Near the middle of a β-strand in this target, one arginine draws a crowd: an antibody's two chains close in on it with an acid, a hydroxyl, an aromatic ring and plain backbone. The target is a DUF1488 domain-containing protein from Alphaproteobacteria, and the binder is an antibody Fv, its heavy and light variable domains.

Target sequence: MIRFDYAAAAELFPSKSPYKSAQVSYRRFATAAEAVRYAIEDMPAPLLRGSLLEVDEQRFDGTQIRSLYDADAFPLVRAERT

Starting design: VH: EVQLVESGGGLIQPGGSLRLSCVVSGFTISDYPMSWIRQAPGKGLEWVSVIDKVGTTFYADSVKGRFTISRDSSQNTLYLQMNSLRAEDTAVYYCARMKGRFDAWGQGTLVTVSS VL: DIQMTQSPSPLSASVGDRVTITCQASQDISYFLNWYQQKPGKAPKLLIHDASKLQAGVPSRFSGSGSGTDFTFTISSLQPEDIATYYCQQSQIVPFTFGGGTKVEIK

Predicted starting complex, target first:
């Protein structure tokens, strides 16, 4: 059983956009929590499907990224929803 | 053993086209971002292009619109299609594997653009 | 784009000297900085990744430190085989920019 380490360094590979103006670049984050929050709150929502998060050689797809963001263990403040 | 072997360099006139290849072994090409990095004679290293693990491509401003990076996973080969070549594109072109750093490089292939 | 400024360039030192090269990023790149060695006629070789982590097989006289915008590369005791040009490179975001290089020569 491998527990997710929100504090580990992470790489985010955003999905390819069909539109250049919506393309988001590969980026490294000092913590996986920051990468997860960025992917959900800052990255355009359509790109989440097909994106890849990599932490400690483990790969997480868009559905798993959403789950990590929604988890009770998520350690950062989330953007307020109305 | 990880190896990267570039080929396809040569002498070409301005405005011409050239396609570089990089055959890799010891790893599966689609498991890593792959880059082209160039070095003009007597100058420093310049990143040119990357294709990432999900197939998204990025380019330096100096080559955008003229160069196209691609890969063929069945042949474990990276490509750089270079169109509308200019004298300032003269350089040794390296193929490199990315793992948060460029941890494996080819020996380079020379592209010379002159009339 | 993140600009990387290296100094000094060039650098002349004697065998046995401690050599220090600095690299400054135009914005915060955390610790996502790599150091490469390039000998004449050869491809670059990765020495240090993520500011301070030594690649396997790289001699322990090579070290790196720093975070944010200011980074240092050190050769604790310069050897004749260390004649090369050294490059820093940020790996946080595209485009992956390199410093201008520091040519290290033996006087």
């Amino acid at each position: 059983m491998i527990r997710f380490d929100y504090a580990a360094a992470a790489e985010l590979f955003p999905s390819k956009s069909p539109y250049k103006s919506a393309q988001v670049s590969y980026r490294r984050f000092a913590t996986a929590a920051e990468a997860v929050r960025y992917a959900i709150e800052d990255m355009p929502a359509p790109l989440l499907r097909g994106s890849l998060l990599e932490v400690d050689e483990q790969r997480f797809d868009g559905t798993q990224i959403r789950s990590l963001y929604d988890a009770d263990a998520f350690p950062l403040v989330r953007a307020e929803r109305t | 053993e990880v190896q990267l072997v570039e080929s396809g360099g040569g002498l070409i006139q301005p405005g011409g086209s050239l396609r570089l290849s990089c055959v890799v072994s010891g790893f599966t090409i689609s498991d890593y971002p792959m880059s082209w990095i160039r070095q003009a004679p007597g100058k420093g290293l310049e990143w040119v292009s990357v294709i990432d693990k999900v197939g998204t491509t990025f380019y330096a401003d100096s080559v955008k619109g003229r160069f196209t990076i691609s890969r063929d996973s069945s042949q474990n080969t990276l490509y750089l299609q270079m169109n509308s070549l200019r004298a300032e594109d003269t350089a040794v072109y390296y193929c490199a594997r990315m793992k948060g750093r460029f941890d494996a490089w080819g020996q380079g292939t020379l592209v010379t653009v002159s009339s | 784009d993140i600009q990387m400024t290296q100094s000094p360039s060039p650098l002349s030192a004697s065998v046995g000297d401690r050599v220090t090269i600095t690299c400054q990023a135009s914005q915060d790149i955390s610790y996502f900085l790599n150091w490469y060695q390039q000998k004449p006629g050869k491809a670059p070789k990765l020495l240090i990744h993520d500011a301070s982590k030594l690649q396997a097989g790289v001699p322990s006289r090579f070290s790196g430190s720093g975070s944010g915008t200011d980074f240092t590369f050190t050769i604790s005791s310069l050897q004749p085989e260390d004649i090369a040009t050294y490059y820093c490179q940020q790996s946080q975001i595209v485009p992956f920019t390199f410093g201008g290089g520091t040519k290290v020569e033996i006087k």

That arginine is R28. Around it lie F13, L52, E54 and R59 on strands, and K16, Q23, S25 and Y26 on loops. Prefixes H: and L: mark the antibody's heavy and light chains; residues without a prefix belong to the target. Numbering runs sequentially along each chain. Nothing here has been measured in a binding experiment: structures and effects alike are predicted. A candidate becomes the best design so far only if predicted affinity rises; otherwise its swaps are dropped.

H:G100, in CDR-H3, has no side chain and makes a backbone H-bond to R28. What does the swap H:G100D do, placing a short acid there?

Prediction: predicted affinity falls sharply. The model cannot settle where D100 sits, so the contacts don't explain the drop. A charge opposite to R28's is apparently not enough by itself.

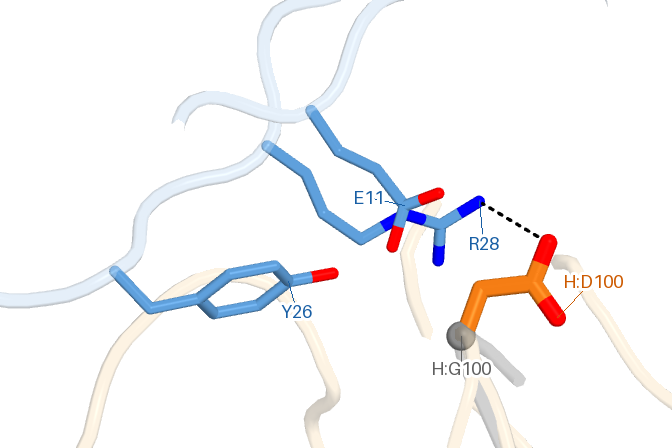
H:G100D near E11, Y26 and R28, with the old side chain gray, the new one orange and the target's residues blue. Throughout, dashed lines are the polar contacts of just the one model drawn; the text counts only contacts that most of the models share.

H:K53, in CDR-H2, forms a salt bridge with E54 and packs on F13 and L52, though R59's like charge is close. What if H:K53E reverses its charge?

Prediction: predicted affinity barely moves. E53 now packs on L52 and R59, with E54 as the like-charged neighbor. One favorable charge pairing has probably been traded for another.

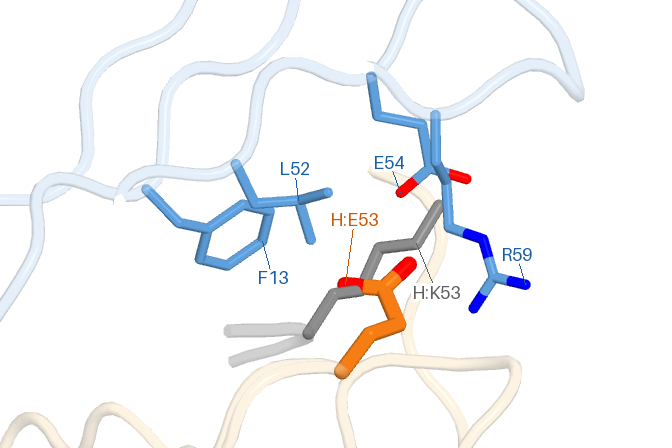
H:K53E near F13, L52, E54 and R59, with the old binder laid onto the new pose.

L:F96, in CDR-L3, rests its ring on Y26. Does the swap L:F96L, greasy but not aromatic, serve as well?

Prediction: about as well, with predicted affinity nearly unchanged. L96 keeps no steady contact with the target, but nearby L:V94 now packs on Y26, which may make up for the loss.

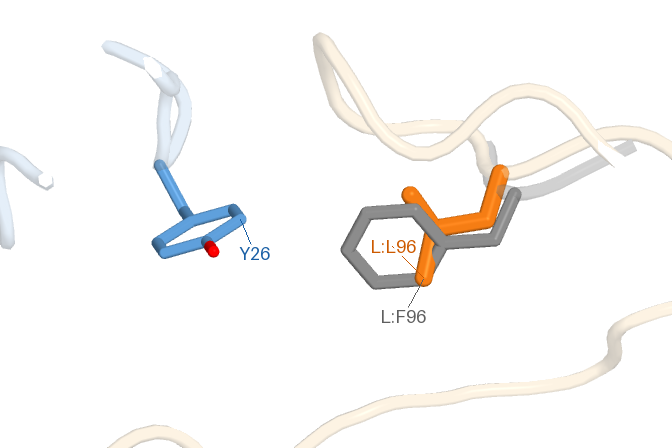
L:F96L beside Y26.

H:D31, in CDR-H1, forms a salt bridge with R59, while L:F96 still packs on Y26. What follows from H:D31R/L:F96I, which sets arginine against arginine and trims the ring?

Prediction: no clear change in predicted affinity. R31 sits near R59 with the same charge, and I96 has no steady contact. The salt bridge seems to matter little here, though a paired swap cannot separate the two effects.

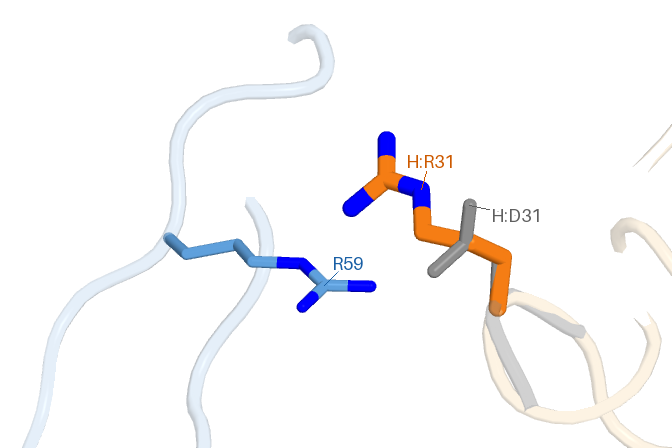
H:D31R beside R59.

Now H:D31E/L:Y31G. The first swap lengthens the acid facing R59; the second removes a CDR-L1 tyrosine that only grazes A9 and A30. Does either matter?

Prediction: together they leave predicted affinity about level. E31 reaches R59 through a backbone H-bond rather than a salt bridge, and G31 touches nothing steadily. Little contact was at stake at L:Y31, which fits the small effect.

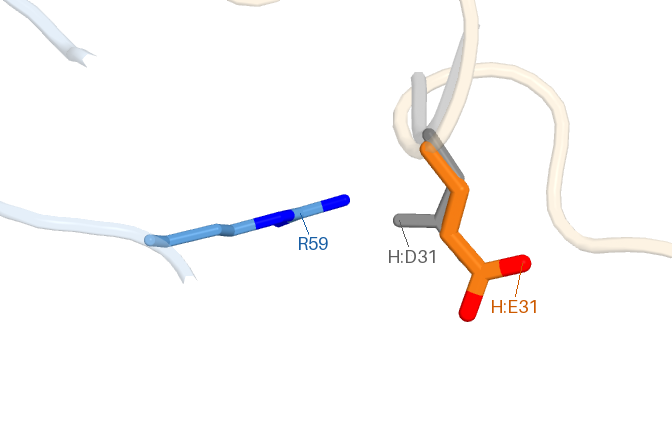
H:D31E beside R59.

Back to H:G100 and its backbone H-bond to R28. What does H:G100E do, with an acid one carbon longer than aspartate?

Prediction: predicted affinity rises, and E100 joins the best design so far. The new side chain packs on E11 and R28, despite E11's like charge. Its extra length over aspartate probably helps it settle against R28.

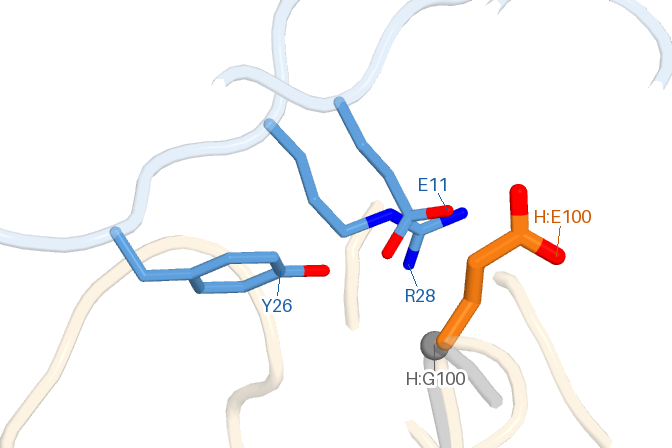
H:G100E near E11, Y26 and R28.

Three heavy-chain residues change next. H:P33 (CDR-H1) packs on F13; H:T56 (CDR-H2) packs on Q23 and its side chain H-bonds to the backbone of K16; H:M98 (CDR-H3) packs on Y26. Can H:P33A/H:T56L/H:M98I hold the site?

Prediction: no, predicted affinity falls sharply. A33 and I98 lose steady contact, while L56 packs on K16 and Q23 without the H-bond. H:K99 gains a salt bridge with E57, but H:K53 lets go of L52 and H:F58 of Q23. Lost packing is a likely cause, though no single swap can be blamed.

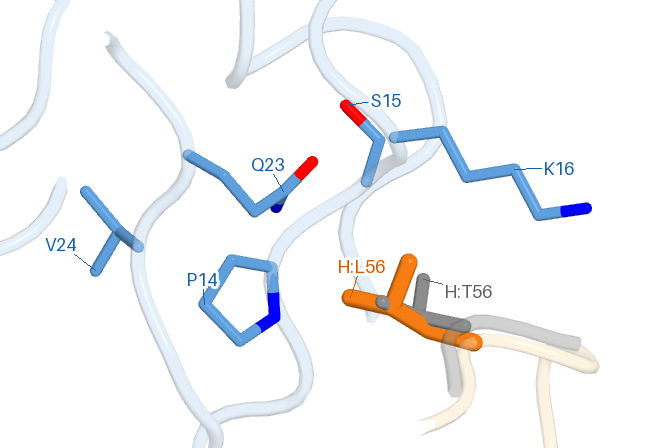
H:T56L near P14, S15, K16, Q23 and V24.

H:T56 is then tested alone, from the same contacts with K16 and Q23. What does H:T56R bring, with its long, positive side chain?

Prediction: a steep fall in predicted affinity. R56 H-bonds to the backbone of P14 and packs on P14 and S15, yet H:K53 loses L52. Bulk and a positive charge in K16's neighborhood may both be unwelcome.

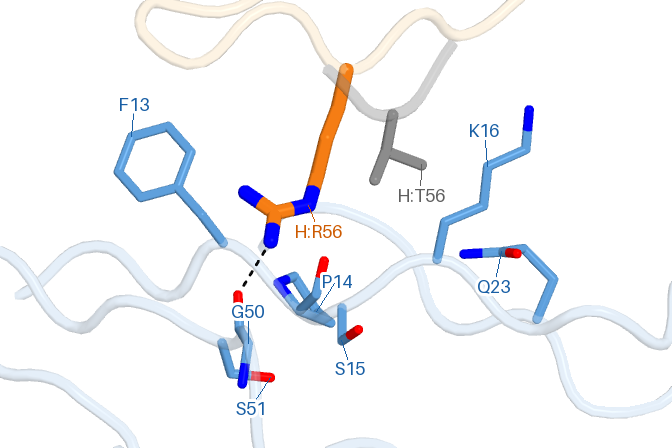
H:T56R near F13, P14, S15, K16, Q23, G50 and S51.

The next candidate is H:T56F/L:D50H/L:S91T. H:T56 holds K16 and Q23 as before, L:D50 (CDR-L2) forms a salt bridge with R28, and L:S91 (CDR-L3) H-bonds to R28. What becomes of them?

Prediction: predicted affinity drops steeply. None of the three new residues has a position the model can trust, so the contacts offer no explanation, and the swaps cannot be told apart.

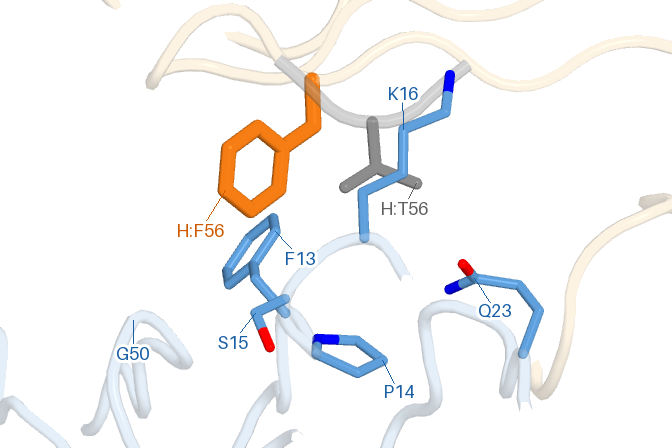
H:T56F near F13, P14, S15, K16, Q23 and G50.

H:F58, in CDR-H2, packs its ring on Q23 and S25. What if H:F58I replaces it with a smaller, branched side chain?

Prediction: predicted affinity stays about where it was. I58 only brushes S25. The lost ring contacts seem to have contributed little.

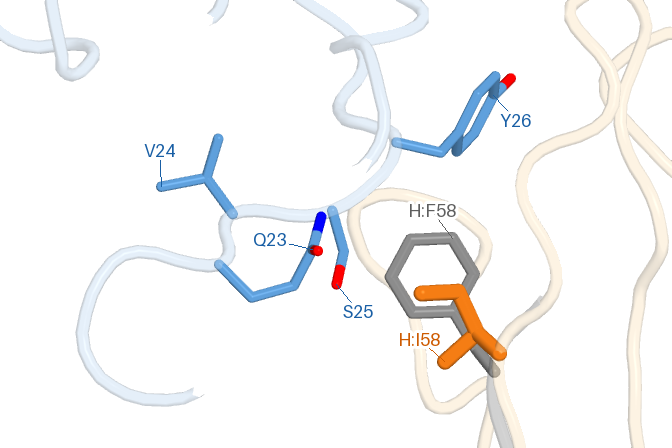
H:F58I near Q23, V24, S25 and Y26.

H:P33 packs on F13, and H:F58 on Q23 and S25. What does H:P33M/H:F58Y do, giving one a longer greasy chain and the other a hydroxyl?

Prediction: predicted affinity rises, and both swaps enter the best design so far. M33 packs on F13 and Y26; Y58 packs on S25 and Y26 and H-bonds to the backbone of Y26. H:K99 also gains a salt bridge with E57, while H:M98 loses Y26. Greater reach and the added hydroxyl probably help, in unknown shares.

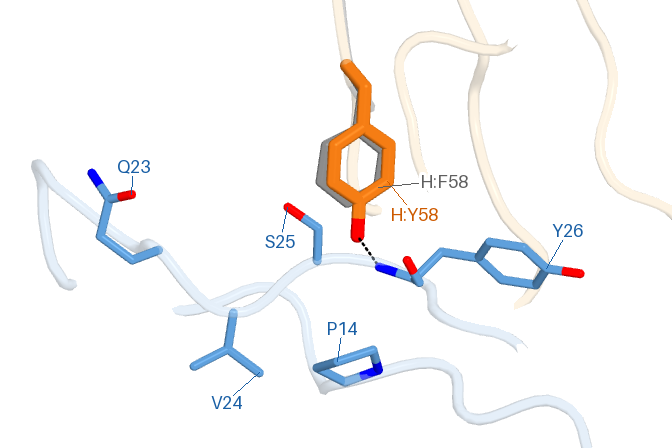
H:F58Y near P14, Q23, V24, S25 and Y26.

H:D31 now makes a backbone H-bond to R59, L:F32 (CDR-L1) packs on R28 and F29, and L:D50 keeps its salt bridge with R28. Can H:D31H/L:F32L/L:D50G stand in?

Prediction: predicted affinity falls sharply. H31 and G50 have no steady contact, L32 keeps only R28, and H:E100 loses its salt bridge with R28 and its packing on E11. Weaker charge pairing around R28 is the likeliest cause, but the swaps came together.

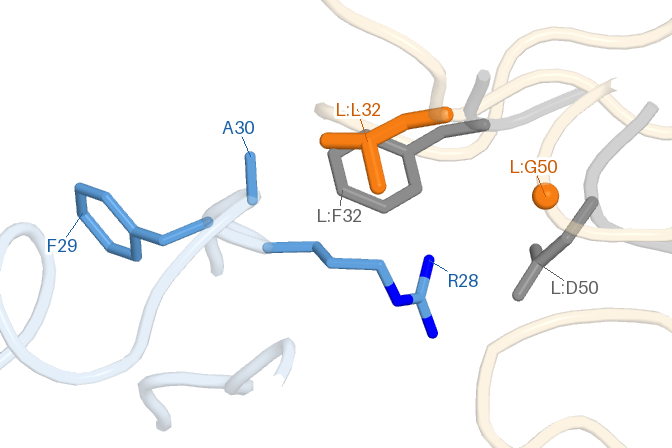
L:F32L/L:D50G near R28, F29 and A30.

H:D31 has its backbone H-bond to R59; H:T56 packs on K16 and H-bonds to its backbone. What of H:D31V/H:T56Q, one losing its charge and the other lengthening while staying polar?

Prediction: little or no shift in predicted affinity. V31 keeps the backbone H-bond, and Q56 packs on K16 while H-bonding to Q23 and the backbone of V24. Staying polar and uncharged may be why position 56 tolerates this.

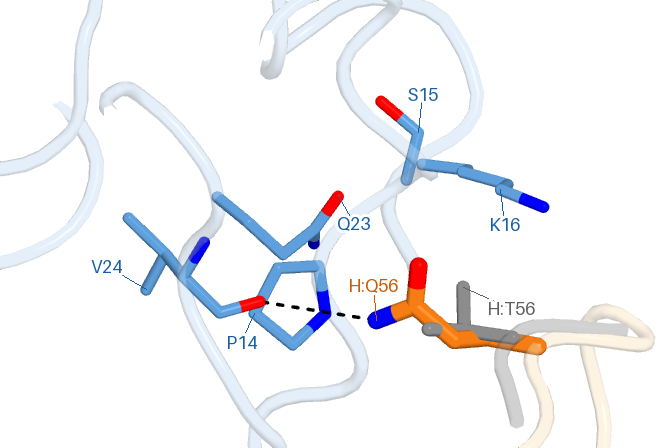
H:T56Q near P14, S15, K16, Q23 and V24.

H:V54 (CDR-H2) packs on F13 and L52. In CDR-L3, L:Q92 trades a backbone H-bond with R28, and L:V94 merely skims S25 and Y26. What does H:V54I/L:Q92M/L:V94N do?

Prediction: predicted affinity rises, and all three swaps are kept. I54 and M92 hold their predecessors' contacts, while N94 packs on S25 and H-bonds to it and to the backbone of Y26. N94's polar side chain shows the clearest gain, but credit cannot be divided.

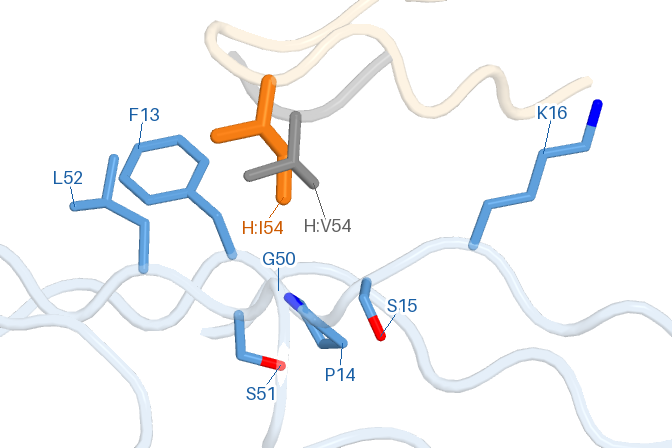
H:V54I near F13, P14, S15, K16, G50, S51 and L52.

H:T56 now packs on K16 and H-bonds to the backbone of P14; H:E100 packs on E11 and R28 and forms a salt bridge with R28. Can H:T56W/H:E100Y put aromatic rings in both places?

Prediction: predicted affinity falls sharply. W56 packs on S15 and K16, and Y100 on R28, but H:Y58 loses Q23 and its H-bonds to the backbone of V24 and Y26. Tyrosine has no negative charge to pair with R28, a probable part of the cost.

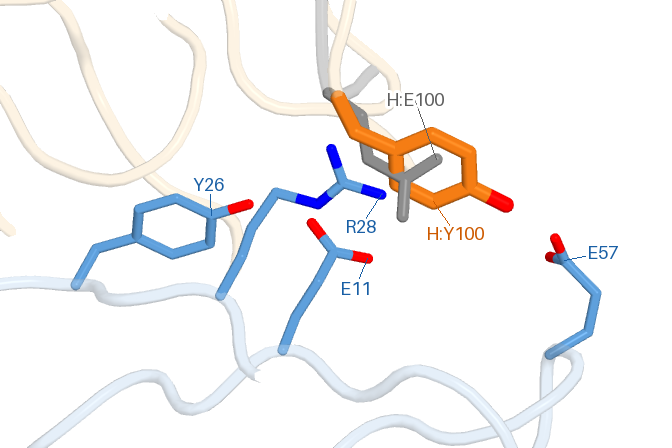
H:E100Y near E11, Y26, R28 and E57.

H:D52 (CDR-H2) packs on F13; H:Y58 packs on Q23 and S25, and H-bonds to Q23 and the backbone of V24 and Y26. What does H:D52Y/H:Y58K change?

Prediction: predicted affinity drops steeply. Y52 packs on F13 and Y26 and H-bonds to the backbone of Y26, whereas K58 keeps only the H-bond to the backbone of V24. Lysine has no ring to replace tyrosine's packing, a likely factor in a joint result.

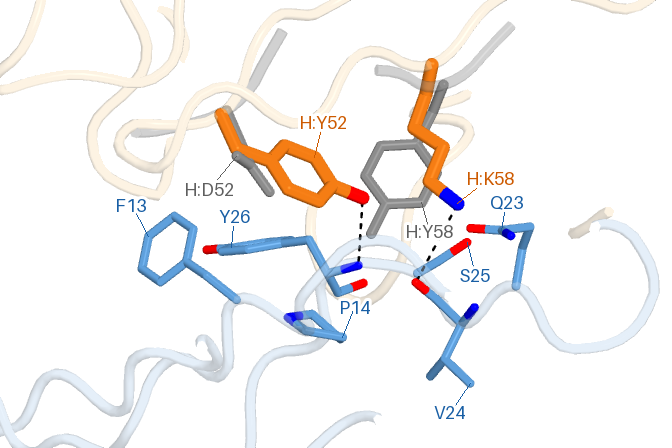
H:Y58K/H:D52Y near F13, P14, Q23, V24, S25 and Y26.

From those same contacts at H:D52 and H:Y58, and with L:M92 in its backbone H-bond with R28, how does H:D52T/H:Y58N/L:M92Q fare?

Prediction: predicted affinity falls, though less steeply. T52 still packs on F13 and Q92 keeps the backbone H-bond, but N58 holds only an H-bond to S25, and L:N94 loses Y26. The smaller side chain at H:58 probably contributes, though the swaps are not separated.

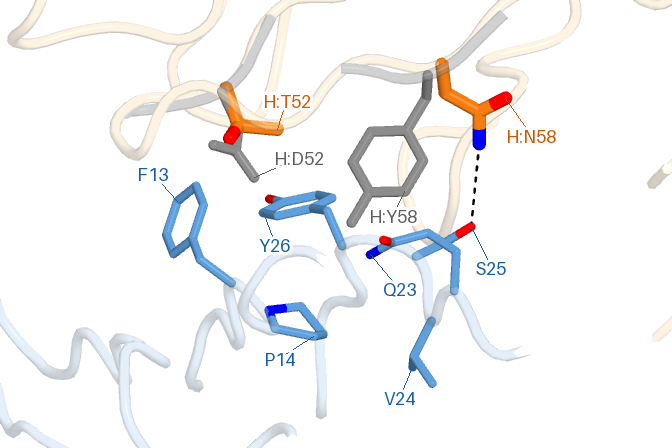
H:Y58N/H:D52T near F13, P14, Q23, V24, S25 and Y26.

The overall best is therefore the candidate that added H:V54I/L:Q92M/L:V94N to H:G100E and H:P33M/H:F58Y. Its predicted affinity is far above the starting design's.

Final design: VH: EVQLVESGGGLIQPGGSLRLSCVVSGFTISDYMMSWIRQAPGKGLEWVSVIDKIGTTYYADSVKGRFTISRDSSQNTLYLQMNSLRAEDTAVYYCARMKERFDAWGQGTLVTVSS VL: DIQMTQSPSPLSASVGDRVTITCQASQDISYFLNWYQQKPGKAPKLLIHDASKLQAGVPSRFSGSGSGTDFTFTISSLQPEDIATYYCQQSMINPFTFGGGTKVEIK

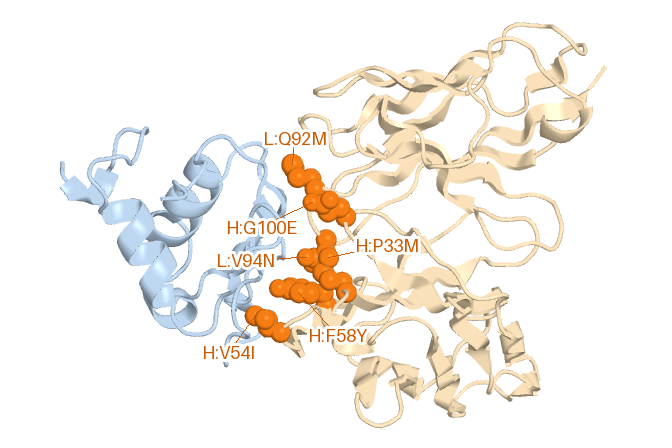
The whole final complex, target pale blue and binder pale orange, with side chains that differ from the start as orange spheres.

What does this target want from a binder? At R28, the predictions favor negative charge with the right reach. Glutamate at H:100 helps where aspartate hurts, and L:D50 is best kept, since both candidates that replace it fall, though always alongside other swaps. L:S91 and L:F32 complete the grip on R28, but neither is tested alone.

Over F13 and L52, greasy side chains suit H:33 and H:54: methionine and isoleucine both arrive in candidates that improve. Along Q23 to Y26, the predictions favor an aromatic ring with a hydroxyl at H:58 and a small polar side chain at L:94, again with shared credit. Lysine or asparagine at H:58 appears only in candidates that fall.

At H:56, beside K16, threonine is the safe choice and glutamine looks tolerable. Arginine is costly by itself, and leucine, phenylalanine and tryptophan appear only in joint failures. H:D31, H:K53 and L:F96 look more forgiving, so losing a visible contact there need not lower predicted affinity. The main things to avoid are bulk at H:56, loss of the acids facing R28, and several simultaneous swaps at the residues that hold the site.